Designing an antibody against a SinR family protein

The target is a SinR family protein from a termite gut metagenome, possibly a single domain of it: MLYQIIYELKNSQKDYFAFFQALKTLGETNQFMNNAWFIFSSSSEKDIYDSLKKHLDDGDHIFVSLIEKRNNLQGWLASSSVEWLNKHR

The starting binder is an antibody Fv with a heavy and a light chain: VH: EVQLVESGGGLVQPGRSLTLSCGASGFTLDDLLMHWVRQAPGKGLEWVSGISDYEGRTGYADSVKGRFIISRDNAKNSLYLHMRSLTAEDTALYYCAKYVRDESDGGKRNTYWGQGTLVTVSS VL: QSVLTQPPSVSAAPGQKVAISCSGSTSKSGSLIISWYQQFPGTAPKLLLYDNNKRPSGIPDRFSGSKSGTSATLGITGLQTGDEAVYFCSTQFFLEPLMLFGGGTKLTVL

Co-folded model of the target and the binder:
Amino acid sequence: MLYQIIYELKNSQKDYFAFFQALKTLGETNQFMNNAWFIFSSSSEKDIYDSLKKHLDDGDHIFVSLIEKRNNLQGWLASSSVEWLNKHR
Amino acid sequence: EVQLVESGGGLVQPGRSLTLSCGASGFTLDDLLMHWVRQAPGKGLEWVSGISDYEGRTGYADSVKGRFIISRDNAKNSLYLHMRSLTAEDTALYYCAKYVRDESDGGKRNTYWGQGTLVTVSS
Amino acid sequence: QSVLTQPPSVSAAPGQKVAISCSGSTSKSGSLIISWYQQFPGTAPKLLLYDNNKRPSGIPDRFSGSKSGTSATLGITGLQTGDEAVYFCSTQFFLEPLMLFGGGTKLTVL
């Protein structure tokens, strides 16, 4: 299943190691924007959210959405991110 | 064991350019933040530039903005400082420093430093 | 611009204790997370404490840290002549990379 994850981190003094480690281990990943990742995983969106949220502060934000094959997509990304997305759709 | 080695320092004339390199060895680290820090003879530590693992964002001290460029090559486990328009005020010992998580030590943090590479800017 | 302020020097006898202060703030934050570094002449700095009071491996517990408001303190007990060095406080920011150092405090053990 293909997901997009968007987040907003607010604590400039926190290293967020556990959060980025959790992102990198969820499956095959591609960071397509500064605050946005594609993730290819067999996990549900709730399980992905739960595994990431526990590493965030209360003031941080995160949004996880499933990209289904039937969804129409339009964007302008680096060619490596477009290629990654096309490989996993 | 972790080891950082800076290179590329030397004697250069004012207005010239120089590229410093920092190679890491010993194990693959989860680099949280990497820095160039300089120390003029008999002076304290002065931060020059940094690059984060988070989105690869960069930062620069006001004294070097527009003249210096930090970059990294994760495949080679290397950090670089491209210095342009050098002046006598840039004369210092340049350290690379890596703030890391040490998995072998319960995820404790540490900062590893190289031995420094000397840059002398003089006519 | 943010400044970390330290006394230029402190001294104490072997076996005694000493406290080294560090004060400062930024325009964006009233609370800083402080690290402490030890530097012997002719050598690179070494991390003593991170996250205000946490020790990396190999740092004995006679090195301790505390923080109250905008002031942080490095405490050293059971002073040894080998502790004679310059001590820097520091803070770093991860999302917008920045690292600040205090001016350093020279510890003399006599």
């Amino acid at each position: 299943m293909l997901y997009q994850i968007i987040y907003e981190l607010k604590n400039s003094q926190k290293d967020y190691f556990a959060f980025f480690q959790a992102l990198k281990t969820l499956g095959e990943t591609n960071q397509f924007m500064n605050n946005a990742w594609f993730i290819f995983s067999s996990s549900s969106e709730k399980d992905i959210y739960d595994s990431l949220k526990k590493h965030l502060d209360d003031g941080d934000h995160i949004f996880v959405s499933l990209i289904e094959k039937r969804n129409n997509l339009q964007g302008w990304l680096a060619s490596s991110s477009v290629e990654w997305l096309n490989k996993h759709r | 064991e972790v080891q950082l080695v800076e290179s590329g320092g030397g004697l250069v004339q004012p207005g010239r350019s120089l590229t410093l390199s920092c190679g890491a060895s010993g194990f693959t680290l989860d680099d949280l933040l990497m820095h160039w820090v300089r120390q003029a003879p008999g002076k304290g530590l002065e931060w020059v530039s940094g690059i984060s693992d988070y989105e690869g964002r960069t930062g620069y001290a006001d004294s070097v903005k527009g003249r210096f460029i930090i970059s990294r090559d994760n495949a080679k486990n290397s950090l670089y400082l491209h210095m342009r328009s050098l002046t006598a005020e840039d004369t210092a010992l340049y350290y690379c420093a890596k703030y890391v998580r040490d998995e072998s030590d319960g995820g404790k943090r540490n900062t590893y430093w190289g031995q420094g590479t000397l840059v002398t800017v003089s006519s | 611009q943010s400044v970390l302020t330290q006394p230029p020097s402190v001294s104490a006898a072997p076996g005694q204790k000493v406290a080294i202060s560090c004060s400062g703030s930024t325009s964006k934050s009233g609370s800083l997370i402080i690290s402490w570094y030890q530097q012997f002449p002719g050598t690179a700095p070494k991390l003593l404490l991170y996250d205000n009071n946490k020790r990396p491996s190999g740092i004995p517990d006679r090195f301790s840290g505390s923080k109250s408001g905008t002031s942080a303190t490095l405490g050293i007990t059971g002073l040894q002549t080998g502790d004679e060095a310059v001590y820097f406080c520091s803070t770093q920011f991860f999302l917008e990379p920045l690292m600040l150092f205090g001016g350093g405090t020279k510890l003399t053990v006599l």

The site centres on a target loop running from L9 to Y16 and on the helical residues F17 and F20 just beyond it. The light chain, mainly CDR-L3, lies along the loop and hydrogen bonds to S12 and Q13. The heavy chain covers F17 and F20 and forms a salt bridge with D15.

Numbering is sequential along each chain. Antibody residues are marked heavy or light, and unmarked residues belong to the target. All structures and binding outcomes here come from computer prediction, not experiment. Each mutant is built on the current lead, the best design so far, and compared with it.

Mutant 1. Heavy R109Y replaces the CDR-H3 arginine that forms the salt bridge with D15. The result is a predicted loss. The tyrosine only grazes D15, and being neutral, it probably cannot replace the attraction between opposite charges.

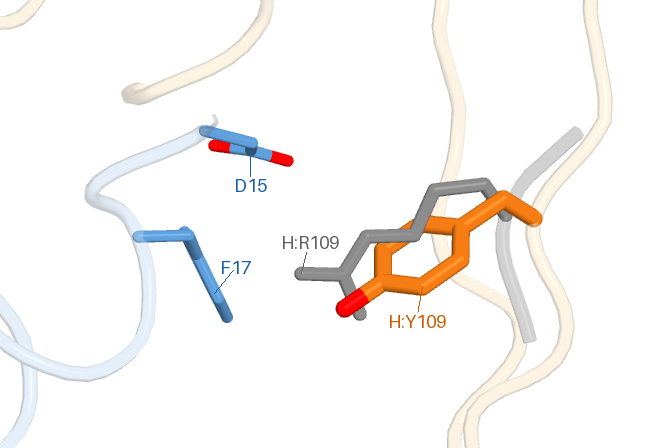
Heavy R109Y is shown beside D15 and F17, with the old side chain gray, the new one orange and target residues blue. These views use one predicted model apiece and draw its polar contacts as dashes; the description keeps to bonds found in a majority of the models.

Mutant 2. Heavy R101G removes a CDR-H3 side chain that rests on F17, while light S31D changes a CDR-L1 residue that brushes Q13. A loss is predicted. The glycine leaves F17, the aspartate still only brushes Q13, and heavy R109 loses its salt bridge. Heavy D31 now reaches F17 and K24, but apparently does not compensate.

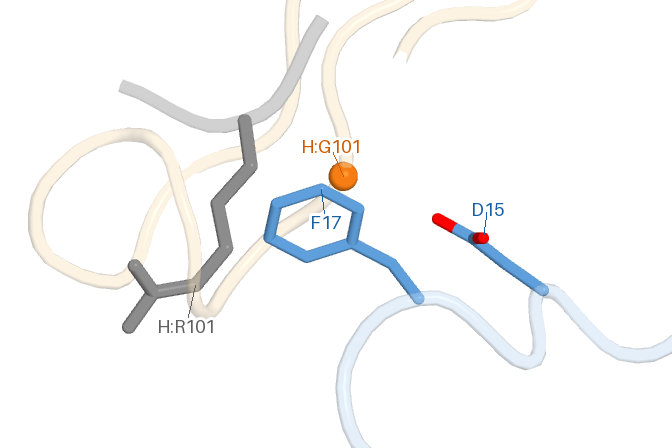
Heavy R101G appears with D15 and F17.

Mutant 3. Heavy R109K alters the partner of D15, and light L95K replaces a CDR-L3 leucine nestled against L9, N11, S12 and Y16. Together they give a predicted loss. The model cannot place this antibody reliably. A charge may be unwelcome beside L9 and Y16, or the shorter lysine may serve D15 less well than arginine.

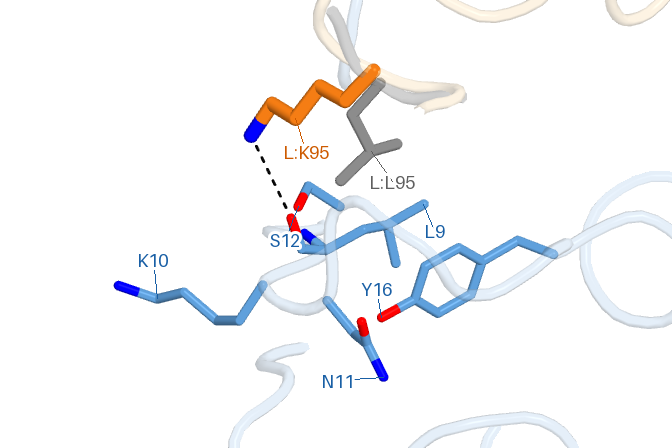
Light L95K is shown with L9, K10, N11, S12 and Y16.

Mutant 4. Light L32F enlarges a CDR-L1 residue that makes only glancing contact with Q13. The predicted loss is large, and no dependable binding arrangement emerges. So slight a contact does not explain this, though the ring might crowd the neighbouring residues that hold Q13.

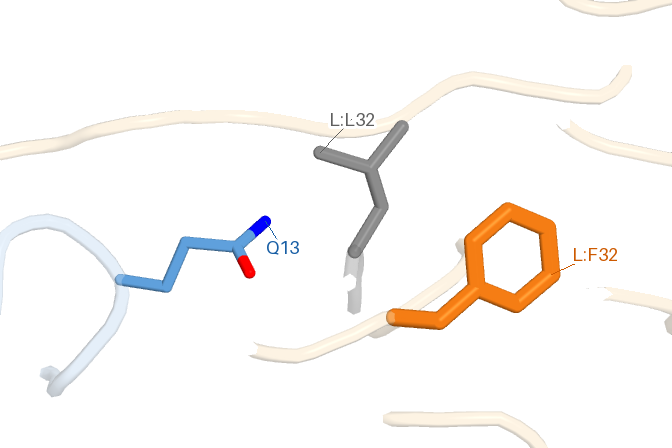
Light L32F is drawn next to Q13.

Mutant 5. Heavy Y54S removes a CDR-H2 ring from F20. Light F94K replaces a CDR-L3 residue that lies along Q13, K14 and D15 and bonds backbone to backbone with S12. This mutant suffers a large predicted loss. Its position on the target is uncertain, plausibly because both chains give up an aromatic surface at once.

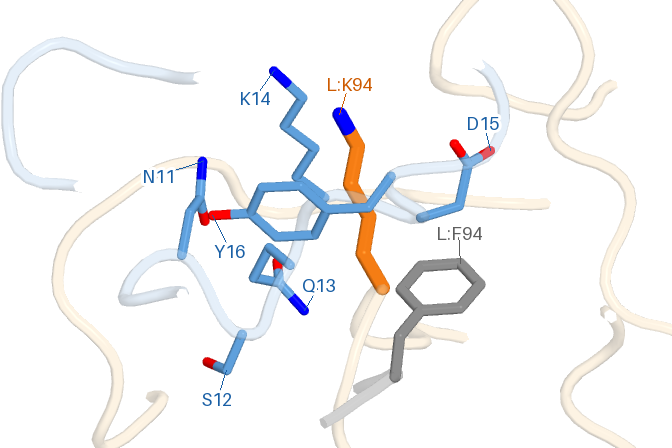
Light F94K is laid onto the earlier design's pose, alongside target residues N11 through Y16.

Mutant 6. Heavy E55V changes a CDR-H2 glutamate that skims Y7, Q31 and N34, and light M99W changes a residue with no lasting target contact. The pair brings a predicted gain, and both swaps enter the current lead. The valine sits against F20, and its backbone hydrogen bonds to Q31. Heavy Y54 adds a hydrogen bond to the D15 backbone, and heavy R57 reaches N34. A nonpolar side chain probably suits F20 better than an acid does, although the tryptophan, still clear of the target, may help indirectly.

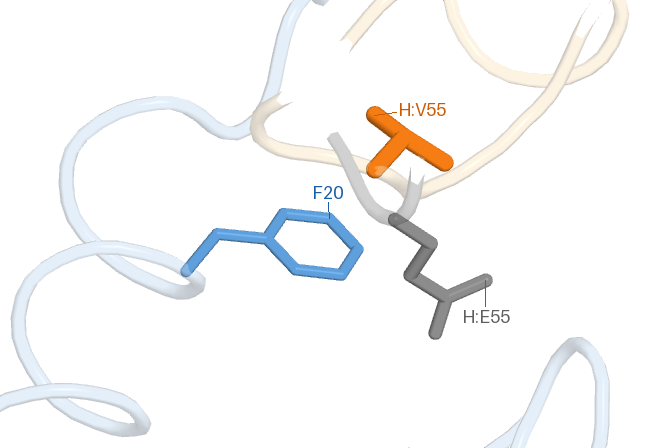
Heavy E55V is shown near F20, with the old binder laid onto the new pose.

Mutant 7. Heavy R101L changes a residue resting on F17, and light F94N removes the ring along Q13, K14 and D15. A large predicted loss follows, with no trustworthy placement of the antibody. As in mutant 5, light 94 has lost its aromatic surface, which makes it a suspect, but each case involves a second swap.

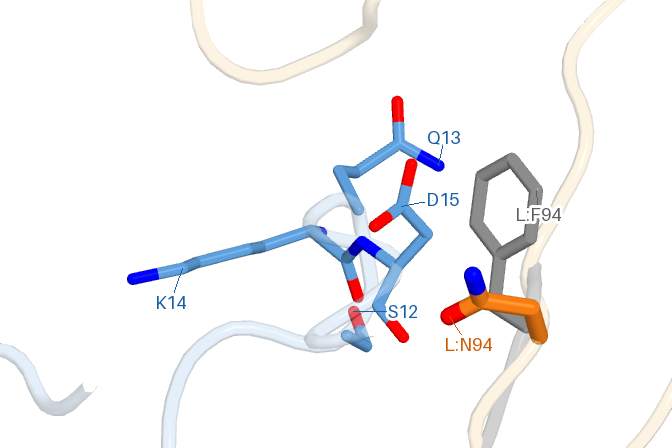
Light F94N is laid onto the earlier design's pose beside S12, Q13, K14 and D15.

Mutant 8. Light I33H replaces a CDR-L1 residue that holds Q13 through its side chain and backbone, while light F94W enlarges the ring along Q13, K14 and D15. The prediction is a loss. Both new residues keep those contacts, and the tryptophan's backbone bonds to S12. However, heavy D30 and heavy Y54 come away from F17, so the added bulk may disturb the fit of the other chain.

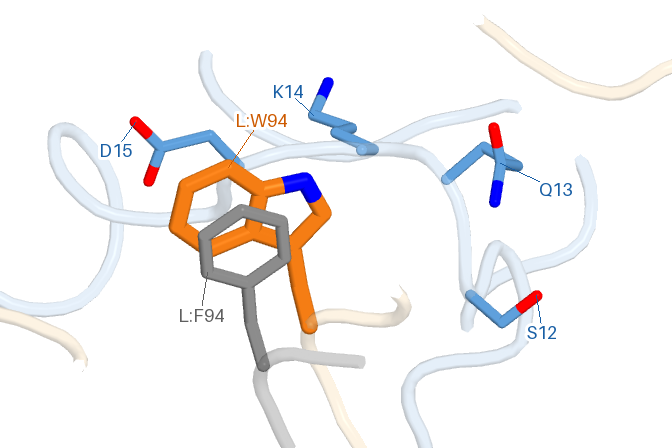
Light F94W is shown with S12, Q13, K14 and D15.

Mutant 9. Heavy V55G strips away the valine that meets F20 and Q31. Light Q92M changes a CDR-L3 residue whose backbone bonds to Q13. The mutant shows a large predicted loss. The methionine preserves that bond, but the glycine has no stable contact and heavy Y54 lets go of D15. A looser CDR-H2 is a likely contributor.

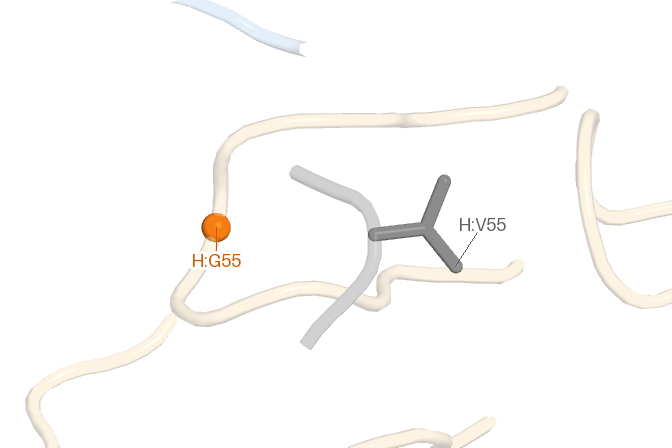
Heavy V55G is shown with the old binder laid onto the new pose and no target residue near enough to draw.

Mutant 10. Heavy Y54K replaces the tyrosine touching D15, F17 and F20, and light F93L shrinks a CDR-L3 ring lying against S12 and Q13. Here the predicted loss is large. The leucine keeps its contacts. The lysine still meets F20 and bonds to Q31 through its backbone, but it brings a positive charge close to K24, which probably repels it.

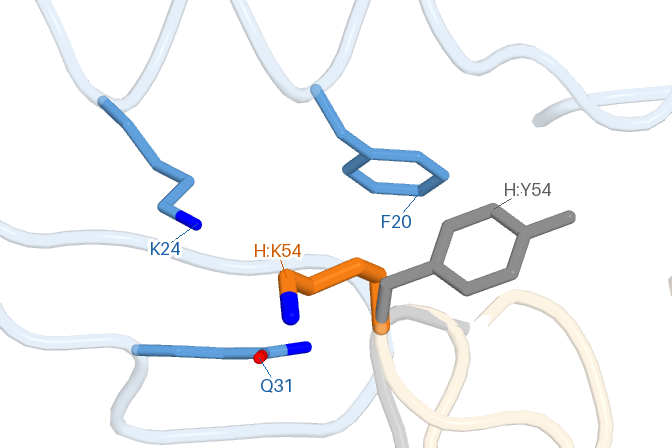
Heavy Y54K appears with F20, K24 and Q31, the old binder laid onto the new pose.

Mutant 11. Heavy L32F enlarges a CDR-H1 leucine touching F17, and light L95Y enlarges the leucine against L9 and Y16. The outcome is a large predicted loss. The phenylalanine makes no lasting contact. The tyrosine keeps L9 but leaves Y16, reaching F20 and hydrogen bonding to N34 and N35. These new bonds may come at the price of a poorer overall fit.

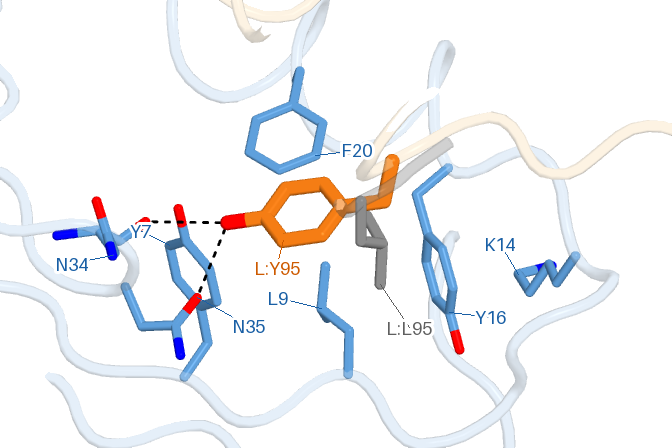
Light L95Y is drawn among target residues including L9, Y16, F20, N34 and N35.

Mutant 12. Light I33T puts a hydroxyl on a residue that lies against Q13 and bonds to it through the backbone. Predicted binding is essentially unchanged, and the current lead stays. The threonine adds a hydrogen bond to Q13, while the antibody shifts and heavy Y54 trades D15 for K24 and Q31. The contacts won and lost seem to balance.

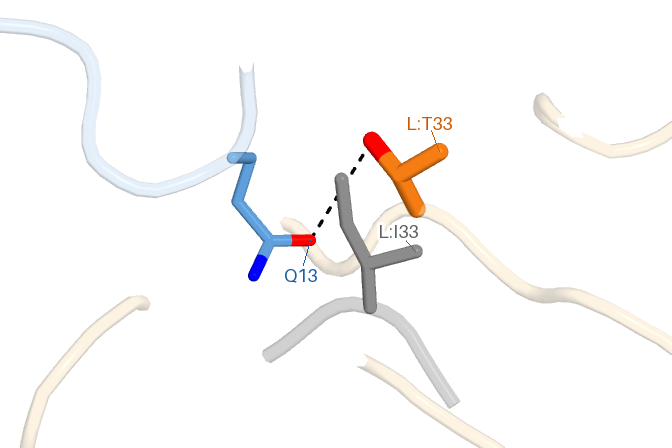
Light I33T is shown beside Q13.

Mutant 13. Heavy V55G again removes the valine at F20 and Q31, now with light S29G in CDR-L1, where the serine grazes S12 and Q13. The pair gives a predicted loss. The heavy glycine keeps the backbone bond to Q31 but loses F20, and the light glycine makes no steady contact. Read with mutant 9, this suggests that the valine side chain is useful.

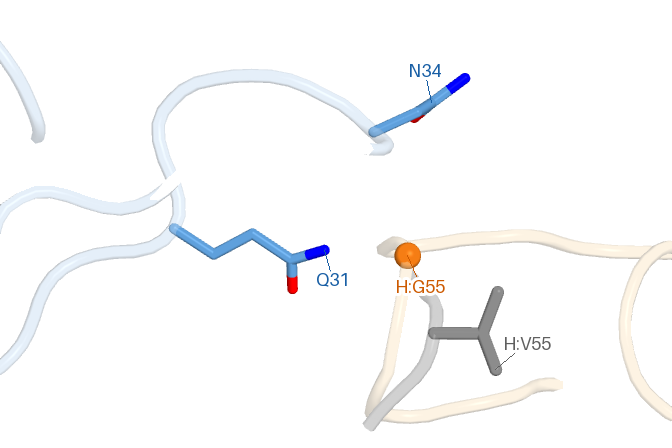
Heavy V55G appears with Q31 and N34, the old binder laid onto the new pose.

Mutant 14. Light P97A replaces a CDR-L3 proline that has no regular contact with the target. A gain is predicted, and the swap joins the current lead. The alanine also stays clear of the target. Heavy Y54 leaves D15 and F17 to lie against K24 and hydrogen bond with it, and the heavy G56 backbone bonds to N34. Freeing the loop from proline's constraint may let the antibody settle differently, but the contacts give no direct explanation.

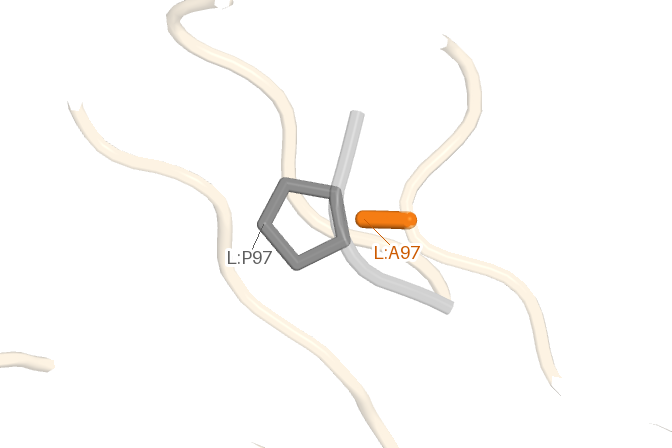
Light P97A is shown with no target residue near enough to draw.

Mutant 15. Heavy L32V shortens the leucine on F17, and light Q92L changes the glutamine whose backbone bonds to Q13. This combination yields a predicted loss. The light chain's backbone bond survives, but the valine loses F17, and the heavy chain's hydrogen bonds to K24 and N34 disappear. Since phenylalanine also lost contact at heavy 32, leucine's size and shape may matter.

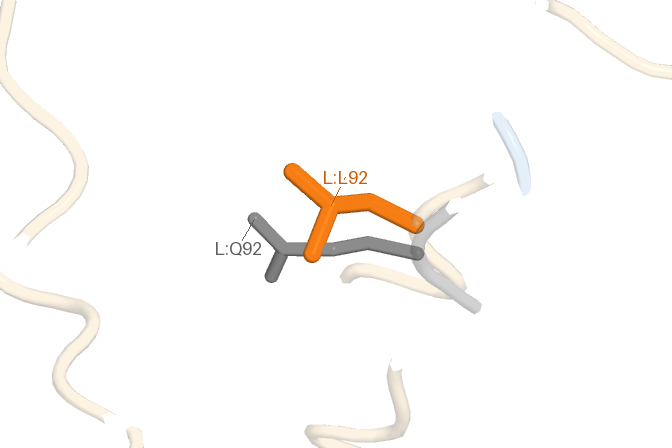
Light Q92L is pictured without target residues, as none lies close enough.

Mutant 16. Heavy Y54K replaces a tyrosine that now touches F20, K24 and W37 and hydrogen bonds to K24 and Q31. Light L95I reshapes the leucine lying against L9 through S12 and Y16. A large loss is predicted. The lysine merely skims F20 and Q31, and the isoleucine gives up K10 and N11. As in mutant 10, lysine looks ill suited to a patch of aromatic rings and positive charge.

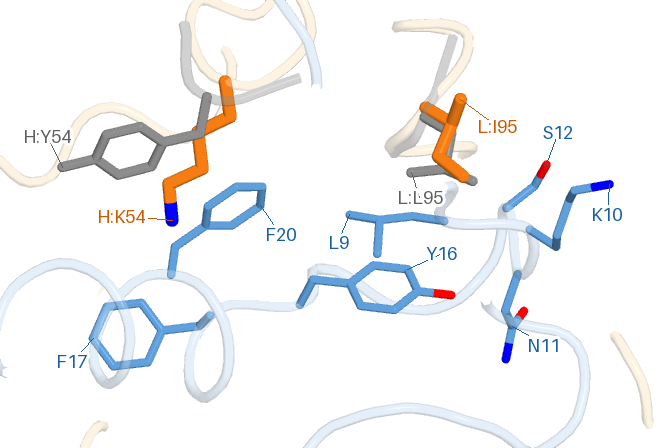
Light L95I and heavy Y54K are shown with L9 through S12, Y16, F17 and F20.

Mutant 17. Heavy D53H replaces a CDR-H2 aspartate that grazes Q31, and heavy R101H replaces the arginine on F17. The result is a predicted gain, and both swaps pass into the current lead. Heavy H53 has no persistent contact, heavy H101 stays on F17, and heavy L32 gains contact with D15. A compact ring may suit F17, but the credit cannot be divided between the swaps.

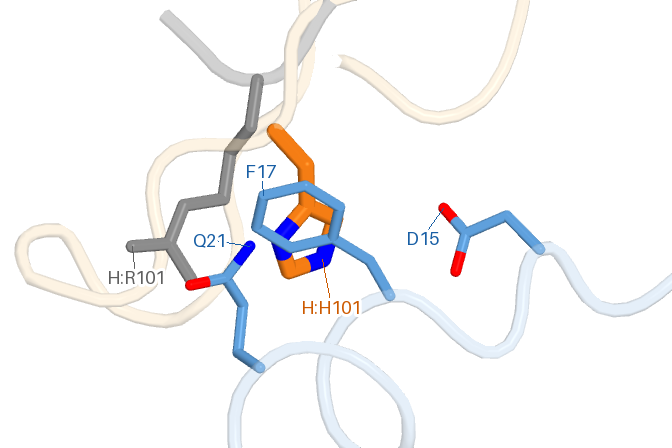
Heavy R101H is drawn with D15, F17 and Q21.

Mutant 18. Heavy Y99K replaces a CDR-H3 tyrosine that touches and hydrogen bonds to D15, while light F93Q removes a ring resting on S12. The predicted loss is large. Despite its complementary charge, the lysine does not engage D15. The glutamine stays on S12, but light I33 and light Q92 lose their backbone bonds to Q13. One or both rings may help hold the loops in position.

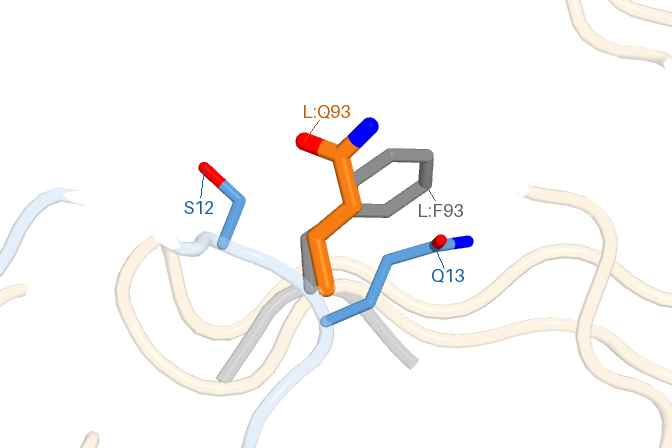
Light F93Q is shown beside S12 and Q13.

The best design overall is mutant 17, which carries heavy D53H, E55V and R101H with light P97A and M99W. It shows a large predicted gain over the start, and its interface is modelled with confidence.

Its sequences are: VH: EVQLVESGGGLVQPGRSLTLSCGASGFTLDDLLMHWVRQAPGKGLEWVSGISHYVGRTGYADSVKGRFIISRDNAKNSLYLHMRSLTAEDTALYYCAKYVHDESDGGKRNTYWGQGTLVTVSS VL: QSVLTQPPSVSAAPGQKVAISCSGSTSKSGSLIISWYQQFPGTAPKLLLYDNNKRPSGIPDRFSGSKSGTSATLGITGLQTGDEAVYFCSTQFFLEALWLFGGGTKLTVL

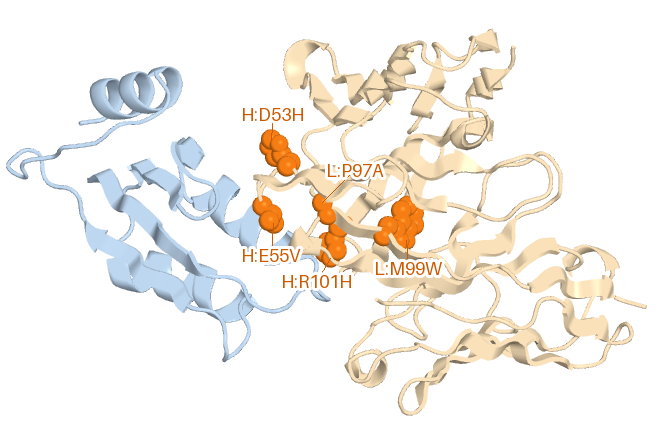
The whole final complex shows the target in pale blue, the binder in pale orange and the side chains that differ from the start as orange spheres.

The predictions favor a binder that grips the target loop with its light chain and covers the adjoining helix with its heavy chain. Along the loop, they favor aromatic rings at light 93 and 94 and leucine at light 95, against L9 and Y16. Q13 is held by hydrogen bonds from light T91 and the backbones of light 33 and 92, with isoleucine or threonine serving equally at light 33. D15 is best met by arginine at heavy 109 and tyrosine at heavy 99.

On the helix, the predictions favor leucine at heavy 32 and histidine at heavy 101 over F17, with tyrosine at heavy 54 and valine at heavy 55 over F20. K24 takes a hydrogen bond from heavy Y54 and a salt bridge from heavy D30. Away from the contacts, alanine is preferred to proline at light 97.

The predictions argue against lysine at heavy 54, glycine at heavy 55 or 101, polar replacements for the CDR-L3 rings, and extra bulk at position 32 of either chain or at light 95. Most of these preferences rest on paired swaps, so they are less certain than those isolated at heavy 109 and light 32, 33 and 97.